# Designing a nanobody against a ferredoxin oxidoreductase subunit

An arginine near the end of the target chain meets the starting nanobody through a salt bridge, a backbone hydrogen bond and packing. It belongs to the delta subunit of a putative keto/oxoacid ferredoxin oxidoreductase from Carboxydothermus.

Target sequence: MPKIIYVQNLCKACGLCVEFCPVKAITFTDNLNEKGYRVLSFDQEVCTACGTCYRMCPDLAITVQREGR

Starting nanobody: DVQLVESGGGLVNPGGSLRLSCAASGRPISTDDMGWFRQAPGKEREFVVAIDWDGNTYDAVSLEGRFTISRDNAKNTVYLQINSLRPEDTAVYYCASFTIDDDDDFVIILDIKYWGQGTLVTVSS

Computed backbone of the complex, before any changes:
């Protein structure tokens, strides 16, 4: 199963992935990245790896890992 | 502390291949997680590939396996092999050192400790 790759320090906390995730697997945390933006949390048990968060992210902070390493 | 210097960029024809090098100095990087990012003109910097200290690799599905990372700890160097080059691969390519948290269904790149200066790859049309 492919994994979601999240580059914490590229994220600017726009919230599009949170809003548009069809299974609501993404939430904001109270932690900040090195630029002072709130970082995200991803719920592994809910996520279907659909790729919506990747398509919506304007900062290119989220991608999907190609299965097979 | 650590300095990263990329090389190997240049002008290439579509369909061609290119190998980039990232030479590290200051200390051994054998215990570091390493990777490549790129920034096309007018776009944000984006993740390309990574390799952890144990040799596991992580690559973006959007790049269709055209980008292969490797490391040579004896030479303190990381490589990026780019195949089937396309005009949209035109970008400045950056080597970086960071921390990977690979747990459950997620891979989180936490800290970016060091960036290289970048090397320009231009793919002609």
């Amino acid at each position: 199963m492919p994994k979601i790759i999240y580059v914490q320090n590229l994220c600017k906390a726009c919230g599009l992935c949170v809003e548009f995730c069809p299974v609501k697997a993404i939430t904001f945390t109270d932690n900040l990245n090195e630029k002072g933006y709130r970082v995200l949390s991803f719920d592994q048990e809910v996520c279907t790896a659909c790729g919506t968060c990747y398509r919506m992210c304007p900062d290119l902070a989220i991608t999907v890992q190609r299965e097979g390493r | 502390d650590v300095q990263l210097v990329e090389s190997g960029g240049g002008l290439v024809n579509p369909g061609g291949s290119l190998r980039l090098s990232c030479a590290a100095s200051g200390r051994p990087i054998s215990t570091d997680d390493m990777g490549w990012f790129r920034q096309a003109p007018g776009k944000e910097r984006e993740f390309v590939v990574a390799i952890d200290w144990d040799g596991n690799t992580y690559d973006a599905v959007s790049l269709e396996g055209r980008f292969t990372i490797s490391r040579d700890n004896a030479k303190n160097t990381v490589y990026l092999q780019i195949n089937s080059l396309r005009p949209e691969d035109t970008a400045v390519y950056y080597c970086a050192s960071f921390t990977i948290d690979d747990d459950d269904d997620f891979v989180i790149i936490l800290d970016i400790k060091y960036w290289g200066q970048g090397t320009l790859v231009t793919v002609s049309s």

Every structure and binding outcome here is computed rather than measured. Numbering is sequential along each chain, with no antibody scheme. Substitutions are made in the best nanobody so far, called the template, and residues are the binder's unless marked as the target's.

1. Carrying D to Y at position 59 in CDR2 and D to T at position 111 in CDR3, the binder is predicted to attach more firmly. T111 hydrogen-bonds to target Q8, where the aspartate only grazed target N9. Y59 gives up the contacts with target R66, so T111 looks the likelier contributor, although neither is tested alone. Both enter the template.

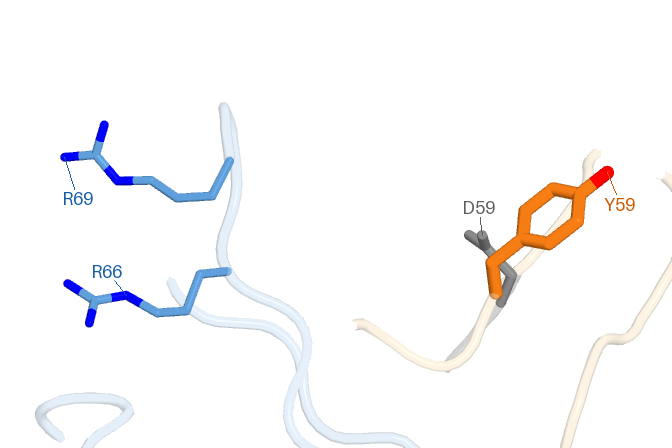
D to Y at position 59 near target R66 and R69, with the old side chain gray, the new one orange and target residues blue. Throughout, dashed lines are the polar contacts of just the one model drawn; the discussion ignores those that don't recur across predictions.

2. Calculations indicate that D to E at position 101 with T to P at position 111 disfavors complex formation. Position 101 has no lasting contact either way. Proline rests against target E34 but loses the hydrogen bond to target Q8, a plausible cost of removing the hydroxyl. The template stands.

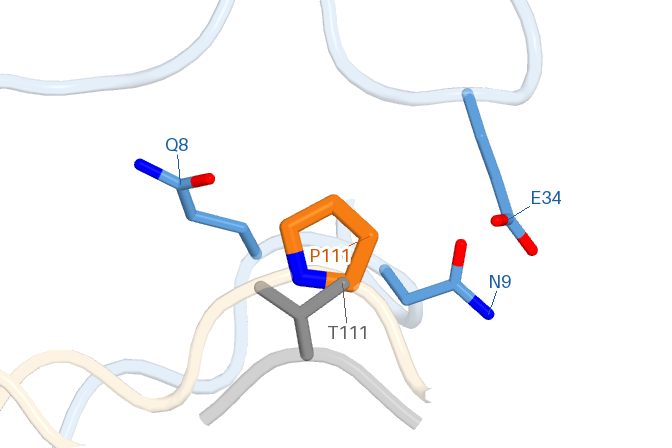
T to P at position 111, with target Q8, N9 and E34.

3. The variant with F to N at position 106, L to W at position 110 and I to L at position 112 shows greatly reduced predicted binding and is dropped. In the template, these CDR3 residues make backbone hydrogen bonds to target I4, Y6, Q8 and N9. The variant cannot be placed reliably, so contacts do not identify the cause.

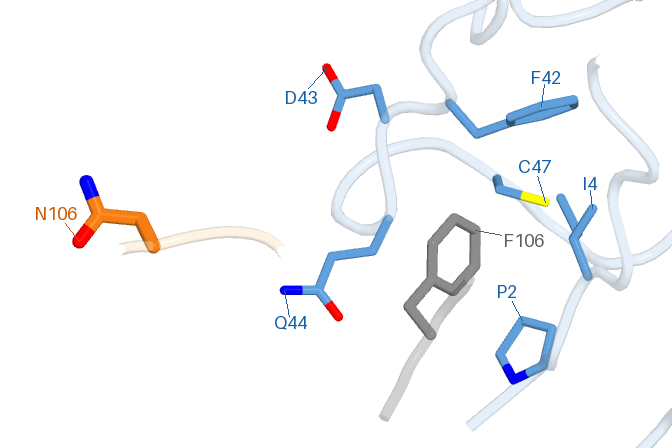
F to N at position 106, laid onto the template's pose near target I4, F42, Q44 and C47.

4. I'd call L to Q at position 110 with I to N at position 112 a predicted loser for binding. The amides find hydrogen bonds to target Q8 and E34, but these positions lose their packing on target I5 and V7 and the backbone pairing with target Y6 and Q8. This greasy surface probably prefers hydrocarbon side chains, which the template keeps.

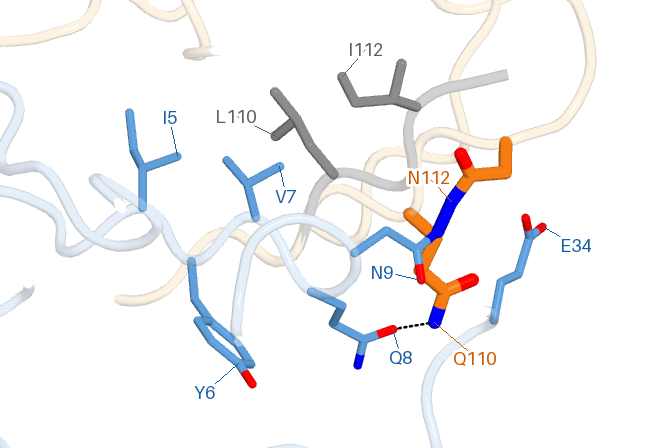
L to Q at position 110 and I to N at position 112, with target I5 through N9 and E34.

5. The computed effect of D to G at position 104, judged against the template, is an improvement. The aspartate only brushed target Q44, whereas the glycine backbone hydrogen-bonds to target K3. Nearby, F106 gains contacts with target Q44 and A49, and V107 with target I4. Glycine's flexibility may let the loop settle closer, and it is carried forward.

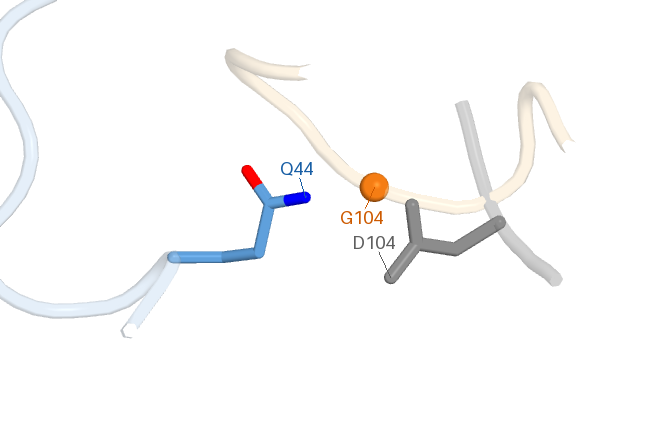
D to G at position 104, with target Q44.

6. Per the model, Y to D at position 59 probably impairs recognition. In the current template, tyrosine lies against target R66 and pairs with its backbone. Aspartate keeps both contacts and adds salt bridges to target R66 and R69, but packing on target I4 and L10 is lost elsewhere. The local contacts do not explain the decline. Y59 stays.

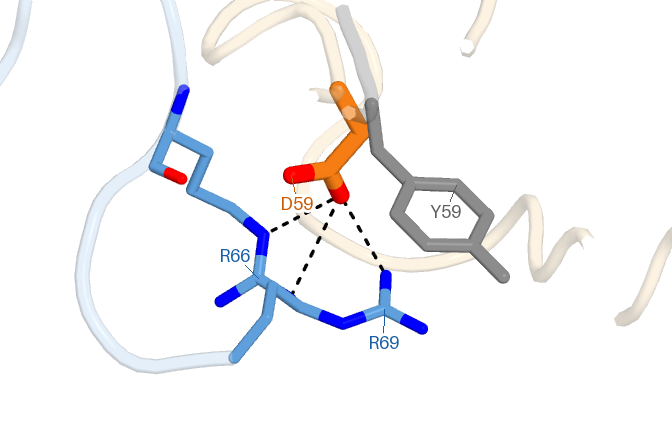
Y to D at position 59, with target R66 and R69.

7. With D to T at position 105, the binder is expected to attach about as firmly as before. Glancing contacts with target K3 and Q44 give way to a hydrogen bond from the binder's backbone to the latter. The side chain seems to matter little, and D105 remains.

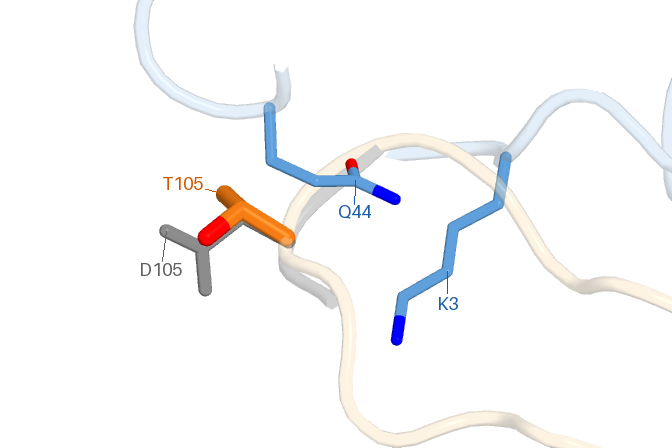
D to T at position 105, with target K3 and Q44.

8. Together, G to F at position 55, Y to R at position 59 and I to Y at position 109 are calculated to disfavor the complex. F55, like the glycine, finds no steady partner. R59 leaves target R66 for target Q65, while Y109 keeps the packing on target Y6 and Q8 and adds contacts with target F42. Losing target R66 may outweigh that gain. None is kept.

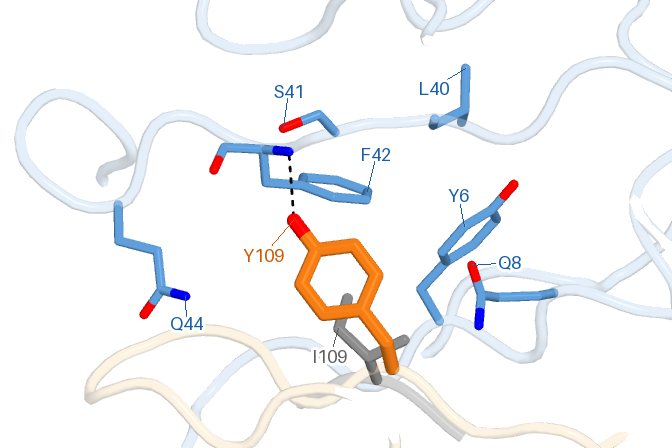
I to Y at position 109, with target Y6, Q8 and F42.

9. The design with G to A at position 104 and I to L at position 109 shows reduced modelled binding and is set aside. Alanine preserves the bond to target K3 and adds packing on target Q44. Leucine retains target Y6 but loses target Q8, and Y59 loses its packing on target R66. Isoleucine's branching may fit better, though the two substitutions cannot be separated.

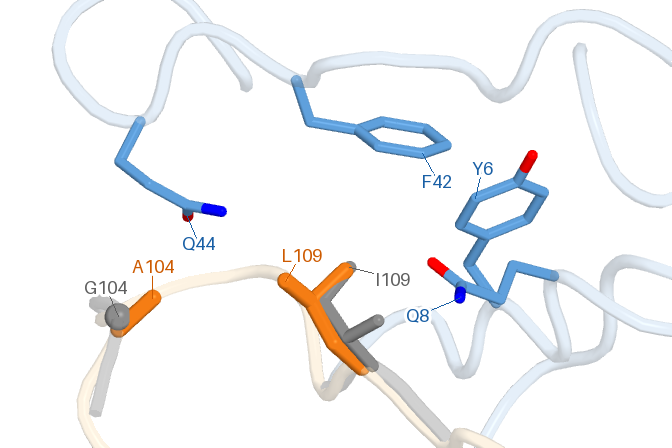
I to L at position 109 and G to A at position 104, with target Y6, Q8, F42 and Q44.

10. I'd call Y to K at position 59 with F to S at position 106 roughly neutral for predicted binding. Both positions keep their backbone hydrogen bonds. Packing on target R66 and A49 disappears, but the serine hydroxyl bonds to the backbone of target C47, perhaps compensating. The template is unchanged.

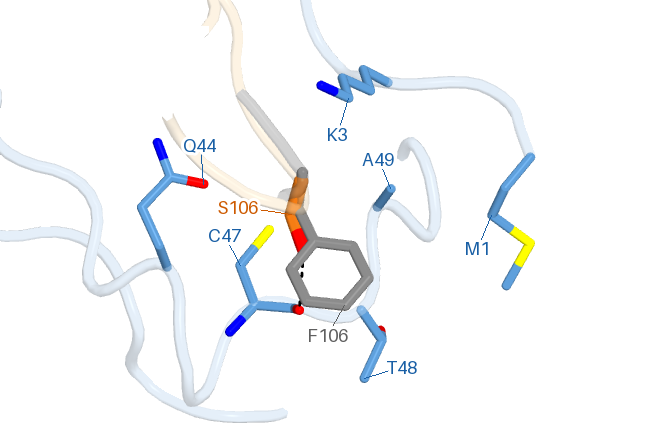
F to S at position 106, with target Q44, C47 and A49.

11. The computed effect of Y to R at position 58 with T to P at position 111 is a large reduction in binding, and neither is adopted. Y58 only skims target Q65 and R69, while T111 bonds to target Q8. Proline again removes that hydroxyl, but without a dependable structure the size of the loss is unexplained.

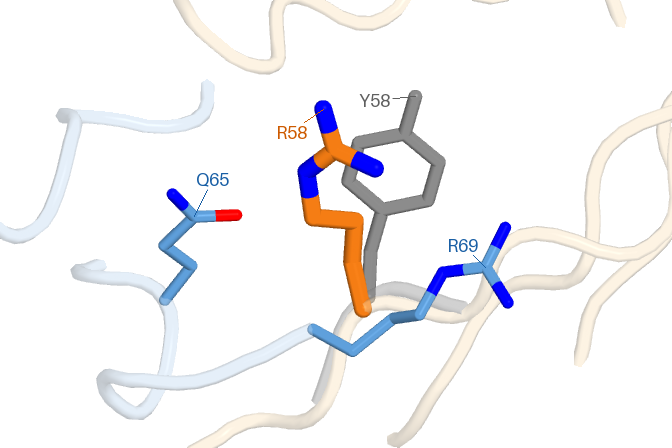
Y to R at position 58, laid onto the template's pose near target Q65 and R69.

12. Per the model, F to K at position 106 with I to V at position 112 probably enhances recognition. Lysine keeps phenylalanine's packing on target C47 and A49 and adds hydrogen bonds to the backbones of target Q44 and C47. A hydrocarbon stem with a donor tip plausibly suits this loop. V112 holds target N9 but no longer reaches target V7. Both join the template.

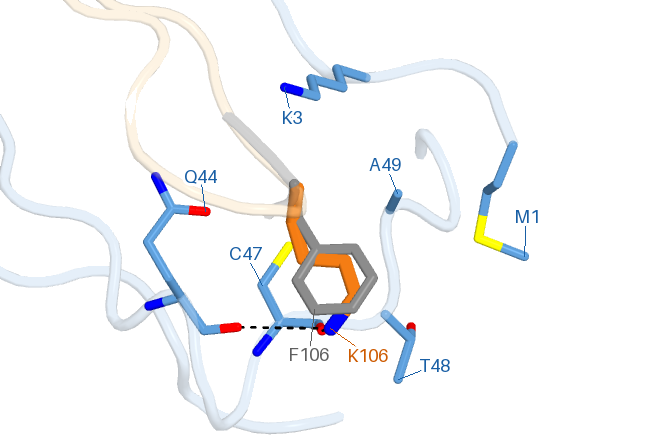
F to K at position 106, with target M1, Q44, C47 and A49.

13. Carrying N to F at position 56, Y to R at position 58 and L to R at position 110, the binder is predicted to attach far less firmly. N56 and Y58 contribute little contact, whereas L110 sits on target I5 and V7, where a charge is probably unwelcome. No trustworthy pose emerges to check this, and the template stands.

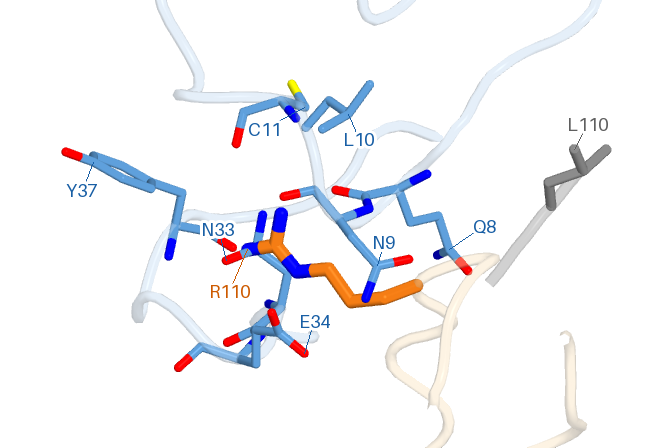
L to R at position 110, laid onto the template's pose near target Q8, N9, L10 and E34.

14. Calculations indicate that G to M at position 104, K to R at position 106 and V to I at position 112 together strongly disfavor the complex. Earlier templates accommodate I112, so suspicion falls on the bulkier residues near target K3, Q44 and C47. The binding geometry is too uncertain to say more, and all are discarded.

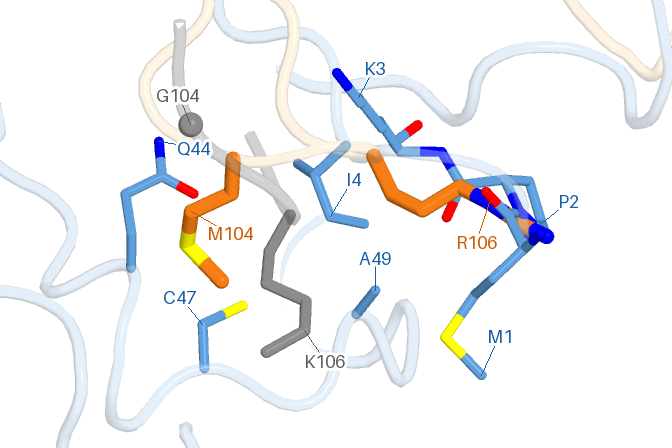
K to R at position 106 and G to M at position 104, laid onto the template's pose near target K3, Q44 and C47.

15. The variant with Y to W at position 58 shows reduced predicted binding. The larger ring turns a light touch on target Q65 into packing, but the salt bridges from E44 to target K12 and from D102 to target K3 vanish, as does V61's contact with target Y54. The ring may shift the whole binder. Y58 stays.

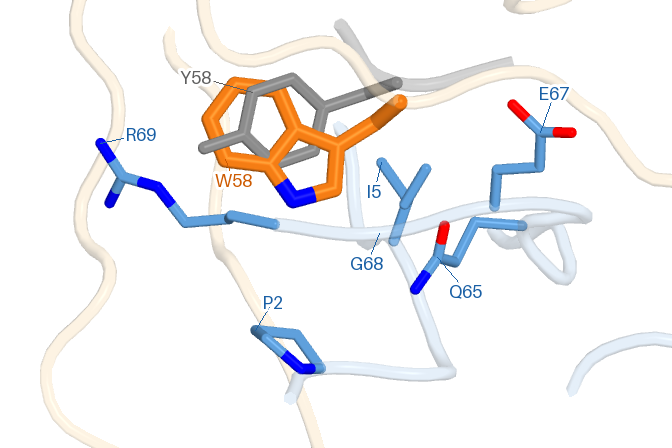
Y to W at position 58, with target I5, Q65 and R69.

16. I'd call Y to N at position 59, I to L at position 109 and L to Y at position 110 jointly a heavy loser in predicted binding. The template's residues engage target R66, F42 and I5 through Q8, so several anchors change at once. No reliable complex is available to apportion the damage, and none is kept.

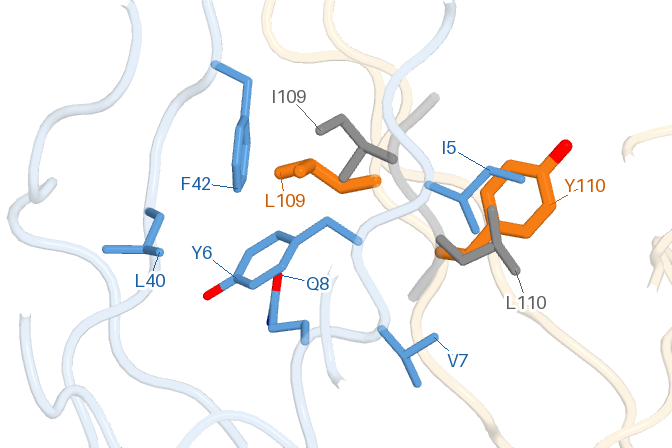
L to Y at position 110 and I to L at position 109, laid onto the template's pose near target I5 through Q8 and F42.

17. The computed effect of T to W at position 57, Y to D at position 59 and F to S at position 98 is an improvement in binding. Threonine only grazed target Q65, whereas tryptophan lies against target R69. D59 adds a salt bridge to target R66, and position 98 has no steady contact either way. Since D59 alone fares worse in design 6, its value may depend on context, or the gain may come from pairing an aromatic ring with arginine. All three are kept.

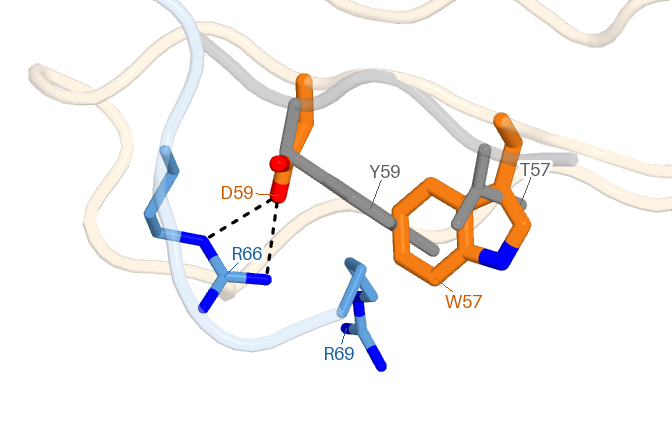
Y to D at position 59 and T to W at position 57, with target R66 and R69.

Design 17 is the best overall, with predicted binding far better than the start. It carries W57, S98, G104, K106, T111 and V112, with position 59 back at aspartate.

Final nanobody: DVQLVESGGGLVNPGGSLRLSCAASGRPISTDDMGWFRQAPGKEREFVVAIDWDGNWYDAVSLEGRFTISRDNAKNTVYLQINSLRPEDTAVYYCASSTIDDDGDKVIILTVKYWGQGTLVTVSS

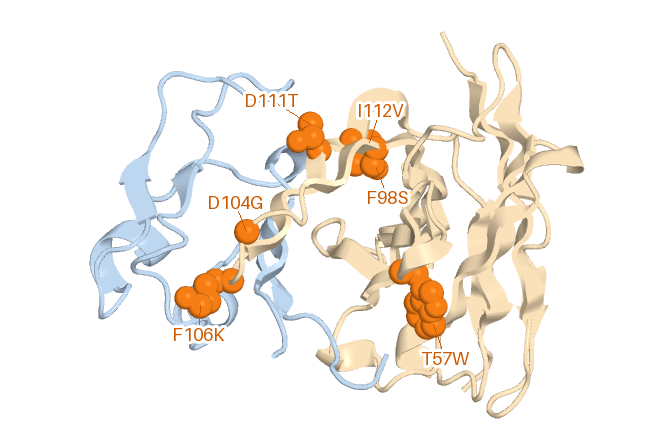
The final complex, with the target pale blue, the binder pale orange and side chains that differ from the start as orange spheres.

The predictions favor a CDR3 that pairs its backbone along target I4 to Q8 and covers that stretch with aliphatic side chains at positions 107 to 110. Glycine at 104 is the only gain shown in isolation. A long hydrogen-bond donor at 106, threonine at 111 and a branched hydrophobic residue at 112 are favored in combinations. In CDR2, the best model has an aromatic residue at 57 against target R69 and the backbone of 59 paired with target R66, while framework F37, F47 and V61 cover target I5, V7, L10 and V64.

The predictions disfavor tryptophan at 58. They also disfavor every design that replaces L110 or I109, or puts arginine at 58 or proline at 111, although those substitutions always come with others. Extra salt bridges alone do not ensure better predicted binding, so weigh each new contact against what the rest of the interface loses.